Target, a DUF1871 family protein from Niallia taxi: MDNQEVNVELVMLLDEWDPFKIGKGNYDTEIADCVYAVHKIDNVEELAAKIQKIYEFSFEETIPMENCLSISAKLLLTKESGSCAL

Starting antibody Fv, numbered sequentially along each chain: VH: EVQLVESGGGLVQPGGSLRLSCAASGFLFRAKAMNWVRQAPGKGLEWVSYILPGESNKYYADSVKGRFTISRDNAKNSLYLQMNSLRAEDTAVYYCARLGRRVSIYTGRYYDDYWGQGTLVTVSS VL: DIVMTQSPLSLPVTPGEPASISCRSSQSLLNIFGNNLLDWYLQKPGQSPQLLIYLASRRFSGVPDRFSGSGSGTDFTLKISRVEAEDVGVYYCMQSDDLFTFGQGTRLEIK

This is the structural model for those sequences.
Amino acid sequence: MDNQEVNVELVMLLDEWDPFKIGKGNYDTEIADCVYAVHKIDNVEELAAKIQKIYEFSFEETIPMENCLSISAKLLLTKESGSCAL
Amino acid sequence: EVQLVESGGGLVQPGGSLRLSCAASGFLFRAKAMNWVRQAPGKGLEWVSYILPGESNKYYADSVKGRFTISRDNAKNSLYLQMNSLRAEDTAVYYCARLGRRVSIYTGRYYDDYWGQGTLVTVSS
Amino acid sequence: DIVMTQSPLSLPVTPGEPASISCRSSQSLLNIFGNNLLDWYLQKPGQSPQLLIYLASRRFSGVPDRFSGSGSGTDFTLKISRVEAEDVGVYYCMQSDDLFTFGQGTRLEIK
Repeated sequence: MDNQEVNVELVMLLDEWDPFKIGKGNYDTEIADCVYAVHKIDNVEELAAKIQKIYEFSFEETIPMENCLSISAKLLLTKESGSCAL
Repeated sequence: EVQLVESGGGLVQPGGSLRLSCAASGFLFRAKAMNWVRQAPGKGLEWVSYILPGESNKYYADSVKGRFTISRDNAKNSLYLQMNSLRAEDTAVYYCARLGRRVSIYTGRYYDDYWGQGTLVTVSS
Repeated sequence: DIVMTQSPLSLPVTPGEPASISCRSSQSLLNIFGNNLLDWYLQKPGQSPQLLIYLASRRFSGVPDRFSGSGSGTDFTLKISRVEAEDVGVYYCMQSDDLFTFGQGTRLEIK
């Protein structure tokens, strides 16, 4: 799976995540920033912290770290597999 | 129905100040980055300012930086533009707008593009 | 800063004939997802701008299929296959890769 296909799958995961329960399509800027971060960070805890900061920067609301760790693990598995089989 | 309604335009002298308001309804305002765009009479569109869904992160065109302040009140579904040190070249219709900036995967399904009717600001002696 | 340049600036067209508007950016608008962050707007006389085309080539909801966008990187084109009287107005391209920048506009008129 090429980088564009991986990026599509990462975006789909993040759009479905909806951490503030406000609905799909409300996080486009944050999702873009998270996808860039996934390509730069291989550590689950480091990526989770980055994701938390990205959303907090935009919304000024903190996502619980437990939730950020969960999505971070899913994103890194997707990057490593290069597939949407998750 | 989505509505963006600007107010607060008028006639003001050079060096003066004016505060524009935009009342939003029909969409989840607090989740959307919001913009001001202006159009001088007989001229093209010029992007002015942008604010993220939170109330702290703000961006400005070079032409207004240091003179204009964008703000929002998410509890009141309202966007504001404080304009100080006004100049004749600031004369324009000012639009409150939601301009889409999209990650590619969201193409077409949830693309937002909303504009108000505009409010006229005239800066003249 | 990204500069957006449109041509022509004035476009008189006979009804029923095609029209083509060019937009060029000072740097590539292609993102890592393979999309171009370039939109087209129409401002009809006395109205607010309305979105026609987003991501260079996608028609916005309710836009007739006679409107099409193409191009990639720095060079973009809006085409109208058969101009109708209701298409009169000013057409703007806009980049959204680094903040927002509009082109100068192209005034389409029926001759």

Every structure and outcome described here was predicted, and none was measured.

## Candidate 1

Heavy-chain P53Y, S56L, R102G and I105V made predicted binding far weaker than that of the starting design. Pro53 had rested against target Phe59, and Ser56 had hydrogen-bonded to target Glu60, which a leucine side chain cannot do. Arg102 and Ile105 had made little or no contact. The complex could not be modelled reliably, so the damaging mutation went unidentified.

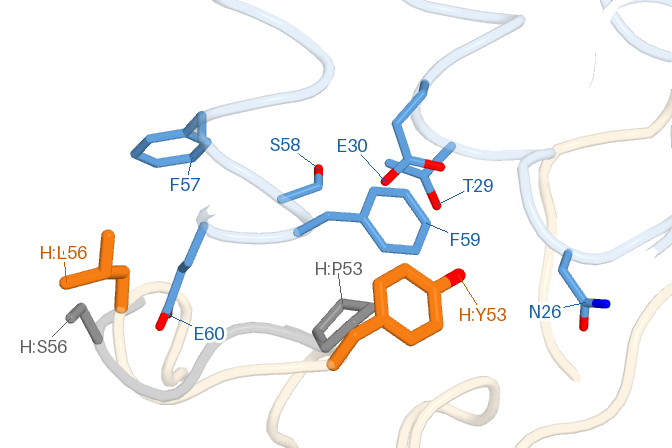
Heavy-chain P53Y and S56L near target Phe59 and Glu60, with old side chains gray, new ones orange and target residues blue. The close-ups each come from a single predicted structure, whose polar contacts are dashed; some don't hold up in repeat predictions, and the text doesn't count them.

## Candidate 2

With heavy-chain L28V, G54R and S56K and light-chain G34Y, predicted affinity was far lower. No dependable pose emerged. Heavy-chain Gly54 had formed a backbone hydrogen bond with target Ser58. Glycine permits close approaches and unusual turns, so arginine may have distorted that pairing, although the other mutations could also have contributed.

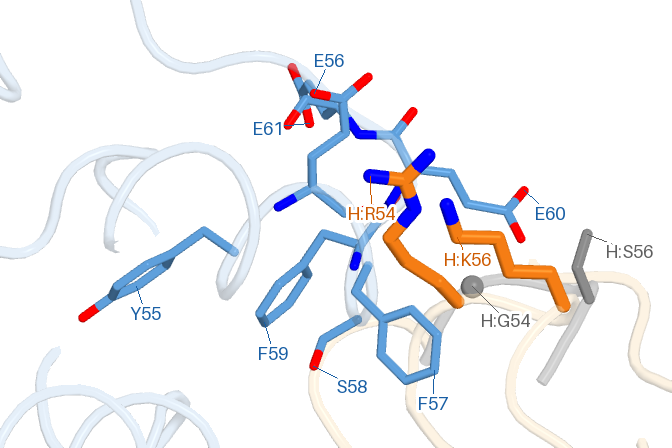
Heavy-chain G54R and S56K, overlaid on the earlier pose, near target Ser58 and Glu60.

## Candidate 3

Heavy-chain Y50Q, P53V, S56Y and Y110A were predicted to diminish binding greatly. The set altered the residues meeting target Phe59 and Glu60 and removed two rings that had grazed target Thr29 and Gly25. Without a trustworthy model of the new interface, these effects could not be separated.

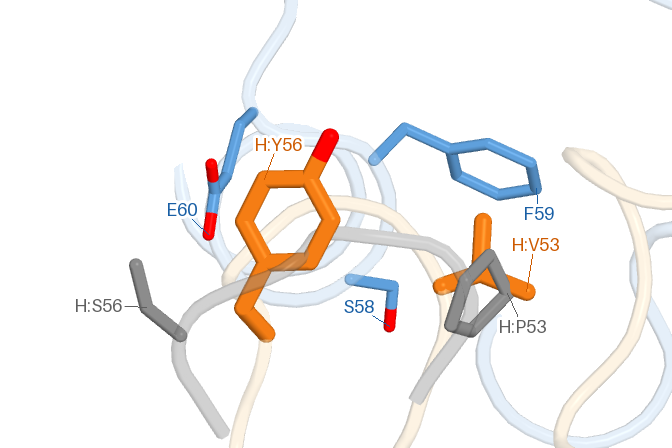
Heavy-chain P53V and S56Y, placed on the earlier pose, beside target Ser58, Phe59 and Glu60.

## Candidate 4

Computed binding went down sharply with heavy-chain A31N, Y50R, G54T and R102G. The antibody's placement became uncertain. Two small residues had grown: Ala31, which had lain against target Asn26, and Gly54, the backbone partner of target Ser58. Crowding was a possible cause, particularly from branched threonine.

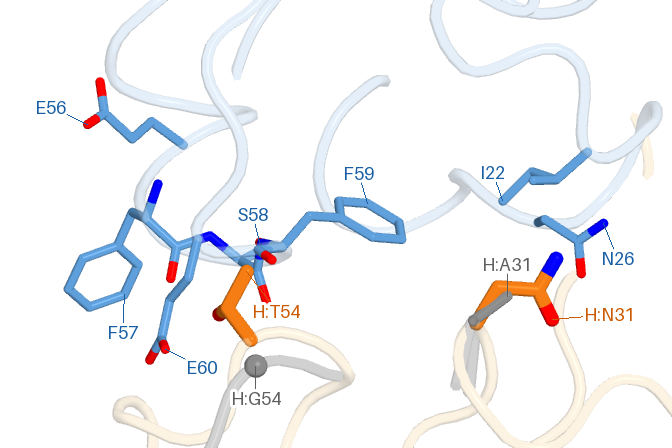
Heavy-chain G54T and A31N, superimposed on the earlier pose, near target Ser58 and Asn26.

## Candidate 5

Light-chain F33L gave higher predicted affinity than the starting sequence, and this candidate became the working design. Phe33 had contacted target Asn7, Val11, Ala32 and Val35, with a backbone hydrogen bond to target Gln4. Leucine kept the Asn7, Ala32 and Val35 contacts and lost the others in this model. Fewer contacts did not explain the gain, but a smaller, still hydrophobic side chain may have fitted this helical surface more comfortably.

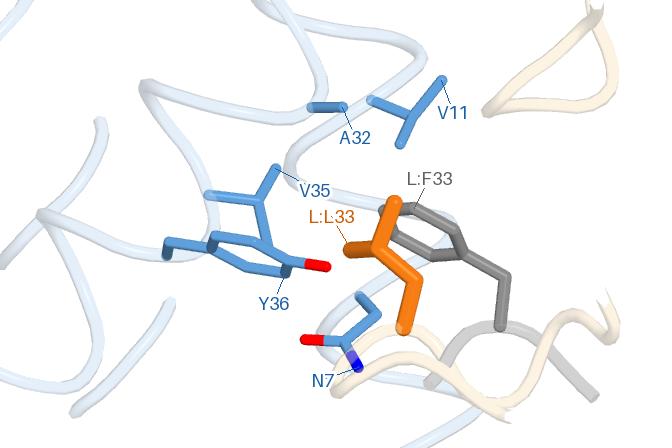
Light-chain F33L among target Asn7, Val11, Ala32 and Val35.

## Candidate 6

Adding heavy-chain P53D and R101K to the working design was expected to hurt binding severely. Aspartate put a charge where proline had met the nonpolar ring of target Phe59, while lysine replaced an arginine that had only brushed target Asp28. No reliable structure showed which mutation mattered.

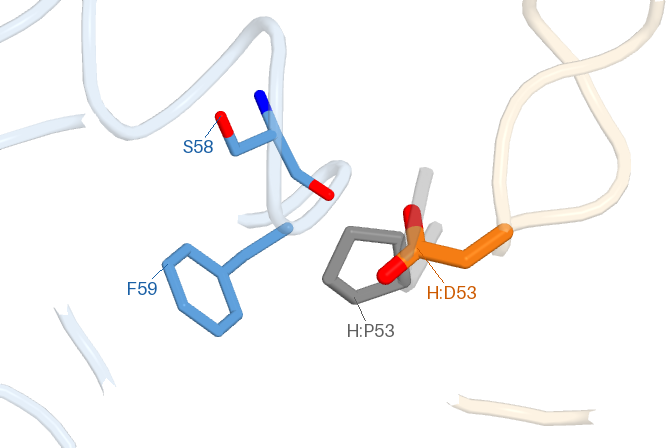
Heavy-chain P53D beside target Ser58 and Phe59.

## Candidate 7

Heavy-chain L28I, A33K, P53D and R102S made predicted binding stronger, and all four were carried forward. Ala33 had lacked a steady contact, whereas Lys33 reached target Thr29 and formed a salt bridge with target Glu30. Ser102 exchanged arginine's packing against target Ala32 for a hydrogen bond to target Asp28. Ile28 largely let go of target Ile22, which heavy-chain Ala31 now contacted.

Asp53 stayed against target Phe59 and added a backbone hydrogen bond with target Ser58, but sat near the like charge of target Glu30. Lys33 may have offset that repulsion, which would fit the poor showing of P53D in Candidate 6. No mutation could be credited alone.

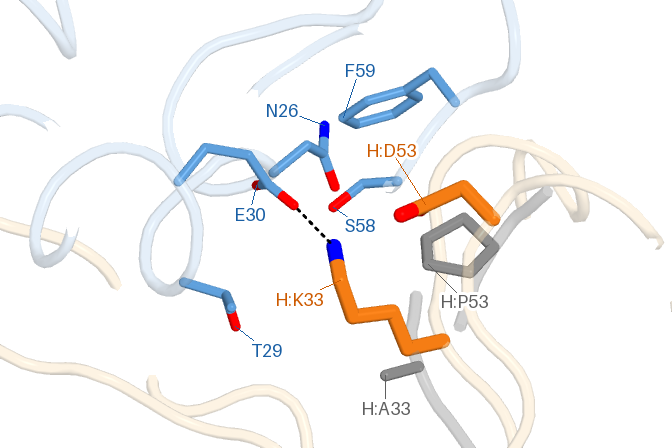
Heavy-chain P53D and A33K near target Thr29, Glu30, Ser58 and Phe59.

## Candidate 8

Heavy-chain L52Y, N57V and R109I, together with light-chain I32L, lowered predicted affinity. On the heavy chain, Tyr52 added contact with target Thr29, and Ile109 with target Asp15 and Gly25. However, Val57 lost asparagine's hydrogen bond to the target Phe57 backbone, Ser102 lost its bond to target Asp28, and Val103 left target Ala32. Light-chain Leu32 stayed against target Tyr36 but lacked the backbone bond to target Asn7. The added packing apparently did not repay the lost hydrogen bonds.

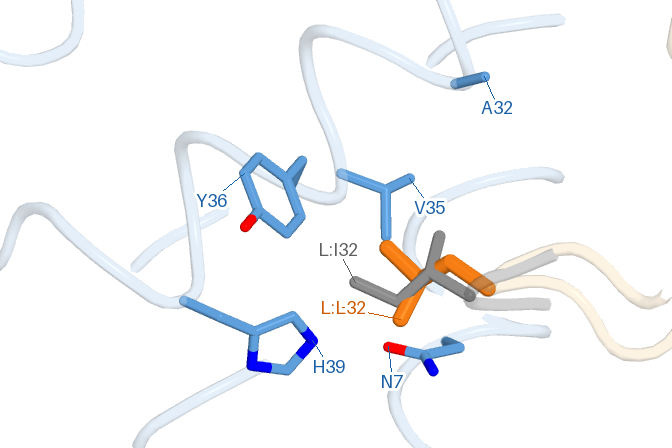
Light-chain I32L near target Asn7, Val35 and Tyr36.

## Candidate 9

Heavy-chain E55R and V103N sent computed binding far down. Glu55 had made a backbone hydrogen bond to target Glu60, and Val103 had nestled against target Asp28 and Ala32. Reversing one residue's charge or making the other polar could have unsettled these contacts, but the new pose was too uncertain to tell.

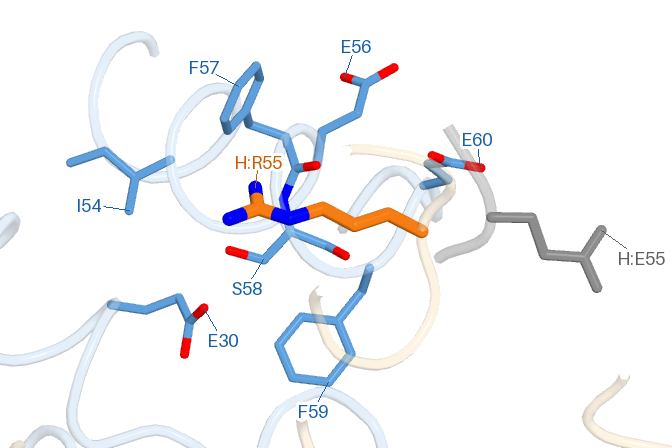
Heavy-chain E55R, overlaid on the earlier pose, near target Ser58, Phe59 and Glu60.

## Candidate 10

Heavy-chain S56K and Y106V were predicted to boost binding, and both joined the working design. Lys56 kept the backbone hydrogen bond to target Glu60 and replaced serine's other bond with packing. Its positive charge may have suited that acidic neighbor, although no salt bridge appeared. Tyr106 had been leaning on target Val8, while valine settled against target Val11 and Met12, a plausible match for a compact hydrophobic group. The two contributions were not separated, and S56K had also been part of the much weaker predicted complex in Candidate 2.

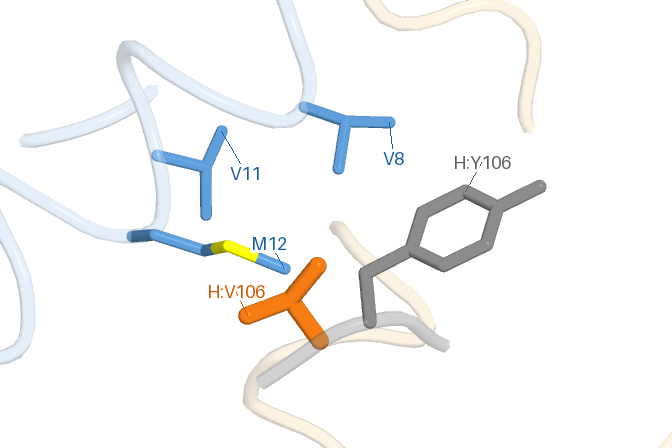
Heavy-chain Y106V beside target Val8, Val11 and Met12.

## Candidate 11

Predicted binding was much weaker after heavy-chain K32R and R109S. Arg32 kept the charge but lost lysine's hydrogen bond to target Asn26. Ser109 removed a like-charge pairing with target Lys24, yet made only glancing contacts. Other heavy-chain contacts shifted: Ser102 and Val106 gained some, while Lys33, Val103 and Thr107 lost packing against target Thr29, Asp28 and Asp15, respectively. The losses seemed to outweigh any relief from repulsion.

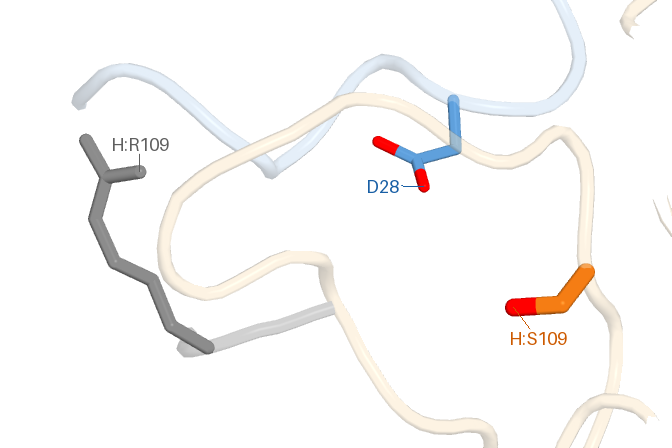
Heavy-chain R109S near target Asp28, with the old binder laid onto the new pose.

## Candidate 12

Heavy-chain A31F, Y50T, N57Y and S104Y gave far lower predicted affinity. Ala31 had fitted against target Ile22 and Asn26, and Asn57 had hydrogen-bonded to the target Phe57 backbone. Aromatic rings may have been too bulky there, though no credible pose was available to confirm it.

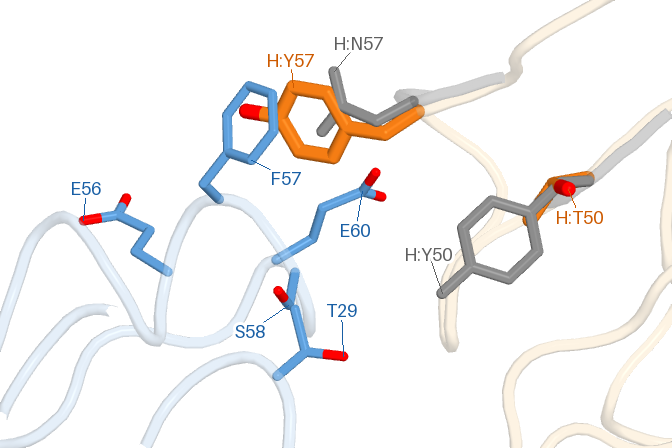
Heavy-chain N57Y and Y50T, placed on the earlier pose, near target Phe57 and Thr29.

## Candidate 13

On its own, heavy-chain R101Y was expected to hurt binding greatly. Arginine had only skimmed target Asp28 and Thr29. Tyrosine still brushed Asp28, and heavy-chain Ala31 lost its contact with target Ile22. These small changes did not explain so large a drop. Arginine may have supported the loop's shape or attracted the acidic surface from a distance.

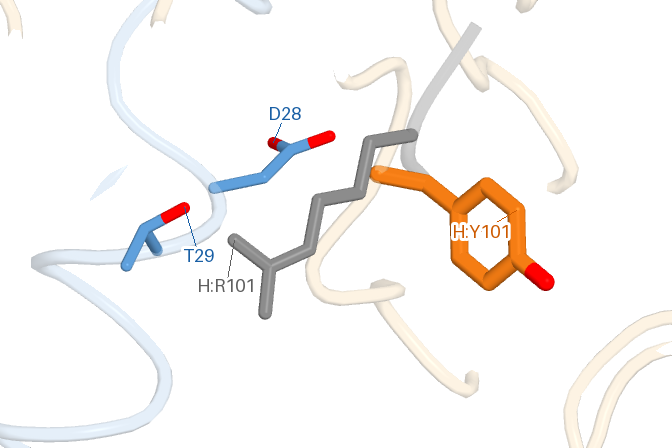
Heavy-chain R101Y beside target Asp28 and Thr29.

## Candidate 14

With heavy-chain R30L, L52G, N57D and T107N, computed binding went down steeply. Glycine removed the side chain that had covered target Phe57 and Ser58, and aspartate could not donate asparagine's hydrogen bond to the target backbone. Thr107 had touched target Asp15 and hydrogen-bonded to target Asp28. Any of these changes could have mattered, as the new interface remained unresolved.

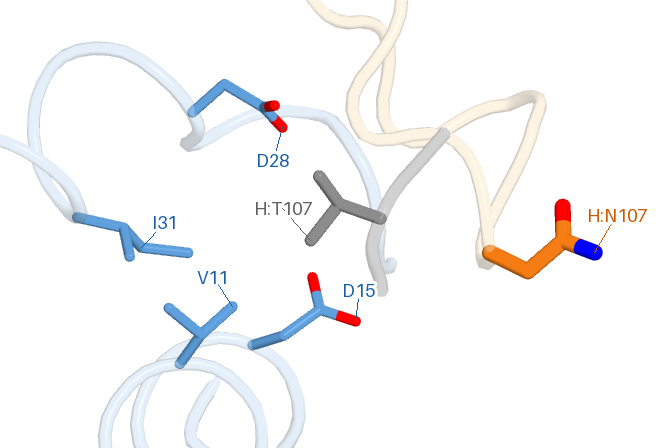
Heavy-chain T107N, superimposed on the earlier pose, near target Asp15 and Asp28.

## Candidate 15

Heavy-chain Y110F weakened predicted binding. Tyrosine had rested on target Lys24 and Gly25, whereas phenylalanine lay along target Asn26 to Thr29, and light-chain Leu33 lost contact with target Asn7. The hydroxyl may have helped position the ring, although it had shown no hydrogen bond to the target.

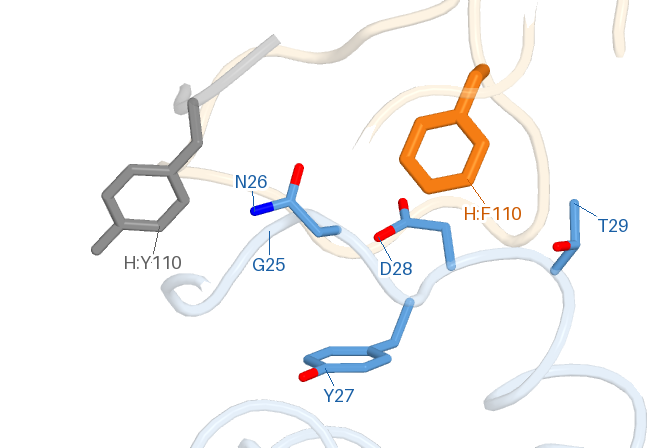
Heavy-chain Y110F near target Gly25 to Thr29, with the old binder laid onto the new pose.

## Final design

Candidate 10 was the best overall, with far stronger predicted binding than the start and a confidently modelled interface. It carried light-chain F33L and heavy-chain L28I, A33K, P53D, S56K, R102S and Y106V.

Final sequence: VH: EVQLVESGGGLVQPGGSLRLSCAASGFIFRAKKMNWVRQAPGKGLEWVSYILDGEKNKYYADSVKGRFTISRDNAKNSLYLQMNSLRAEDTAVYYCARLGRSVSIVTGRYYDDYWGQGTLVTVSS VL: DIVMTQSPLSLPVTPGEPASISCRSSQSLLNILGNNLLDWYLQKPGQSPQLLIYLASRRFSGVPDRFSGSGSGTDFTLKISRVEAEDVGVYYCMQSDDLFTFGQGTRLEIK

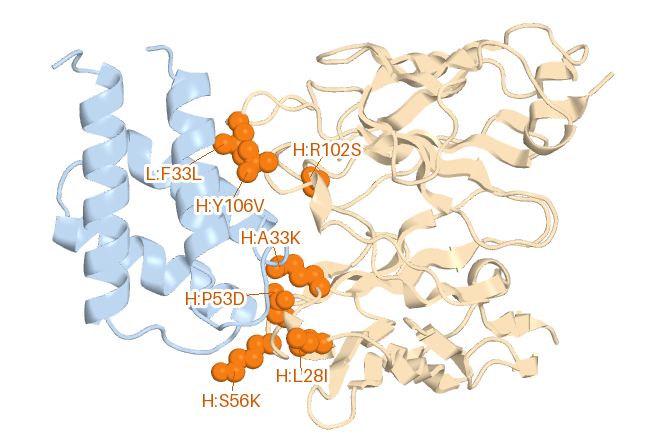
The final complex, with the target pale blue, the binder pale orange and side chains that differ from the start as orange spheres.

## What the predictions favored

Along target Phe57 to Glu60, the predictions favored a heavy-chain loop rich in backbone hydrogen bonds, with hydrophobic Leu52, small Gly54 and the amide of Asn57. Heavy-chain Asp53 was accepted when accompanied by Lys33, which paired with target Glu30. Target Asp28 suited small hydrogen-bonding side chains at heavy-chain 102 and 107. The helical surface around target Val11, Met12, Ala32 and Val35 suited aliphatic residues: light-chain Leu33, the only isolated gain, and heavy-chain Val103 and Val106.

The clearest mutations to avoid were heavy-chain R101Y and Y110F, each predicted to diminish binding alone. Replacing heavy-chain Ala31, Lys32, Leu52, Gly54 or Asn57 was also disfavored, though only tested in combinations.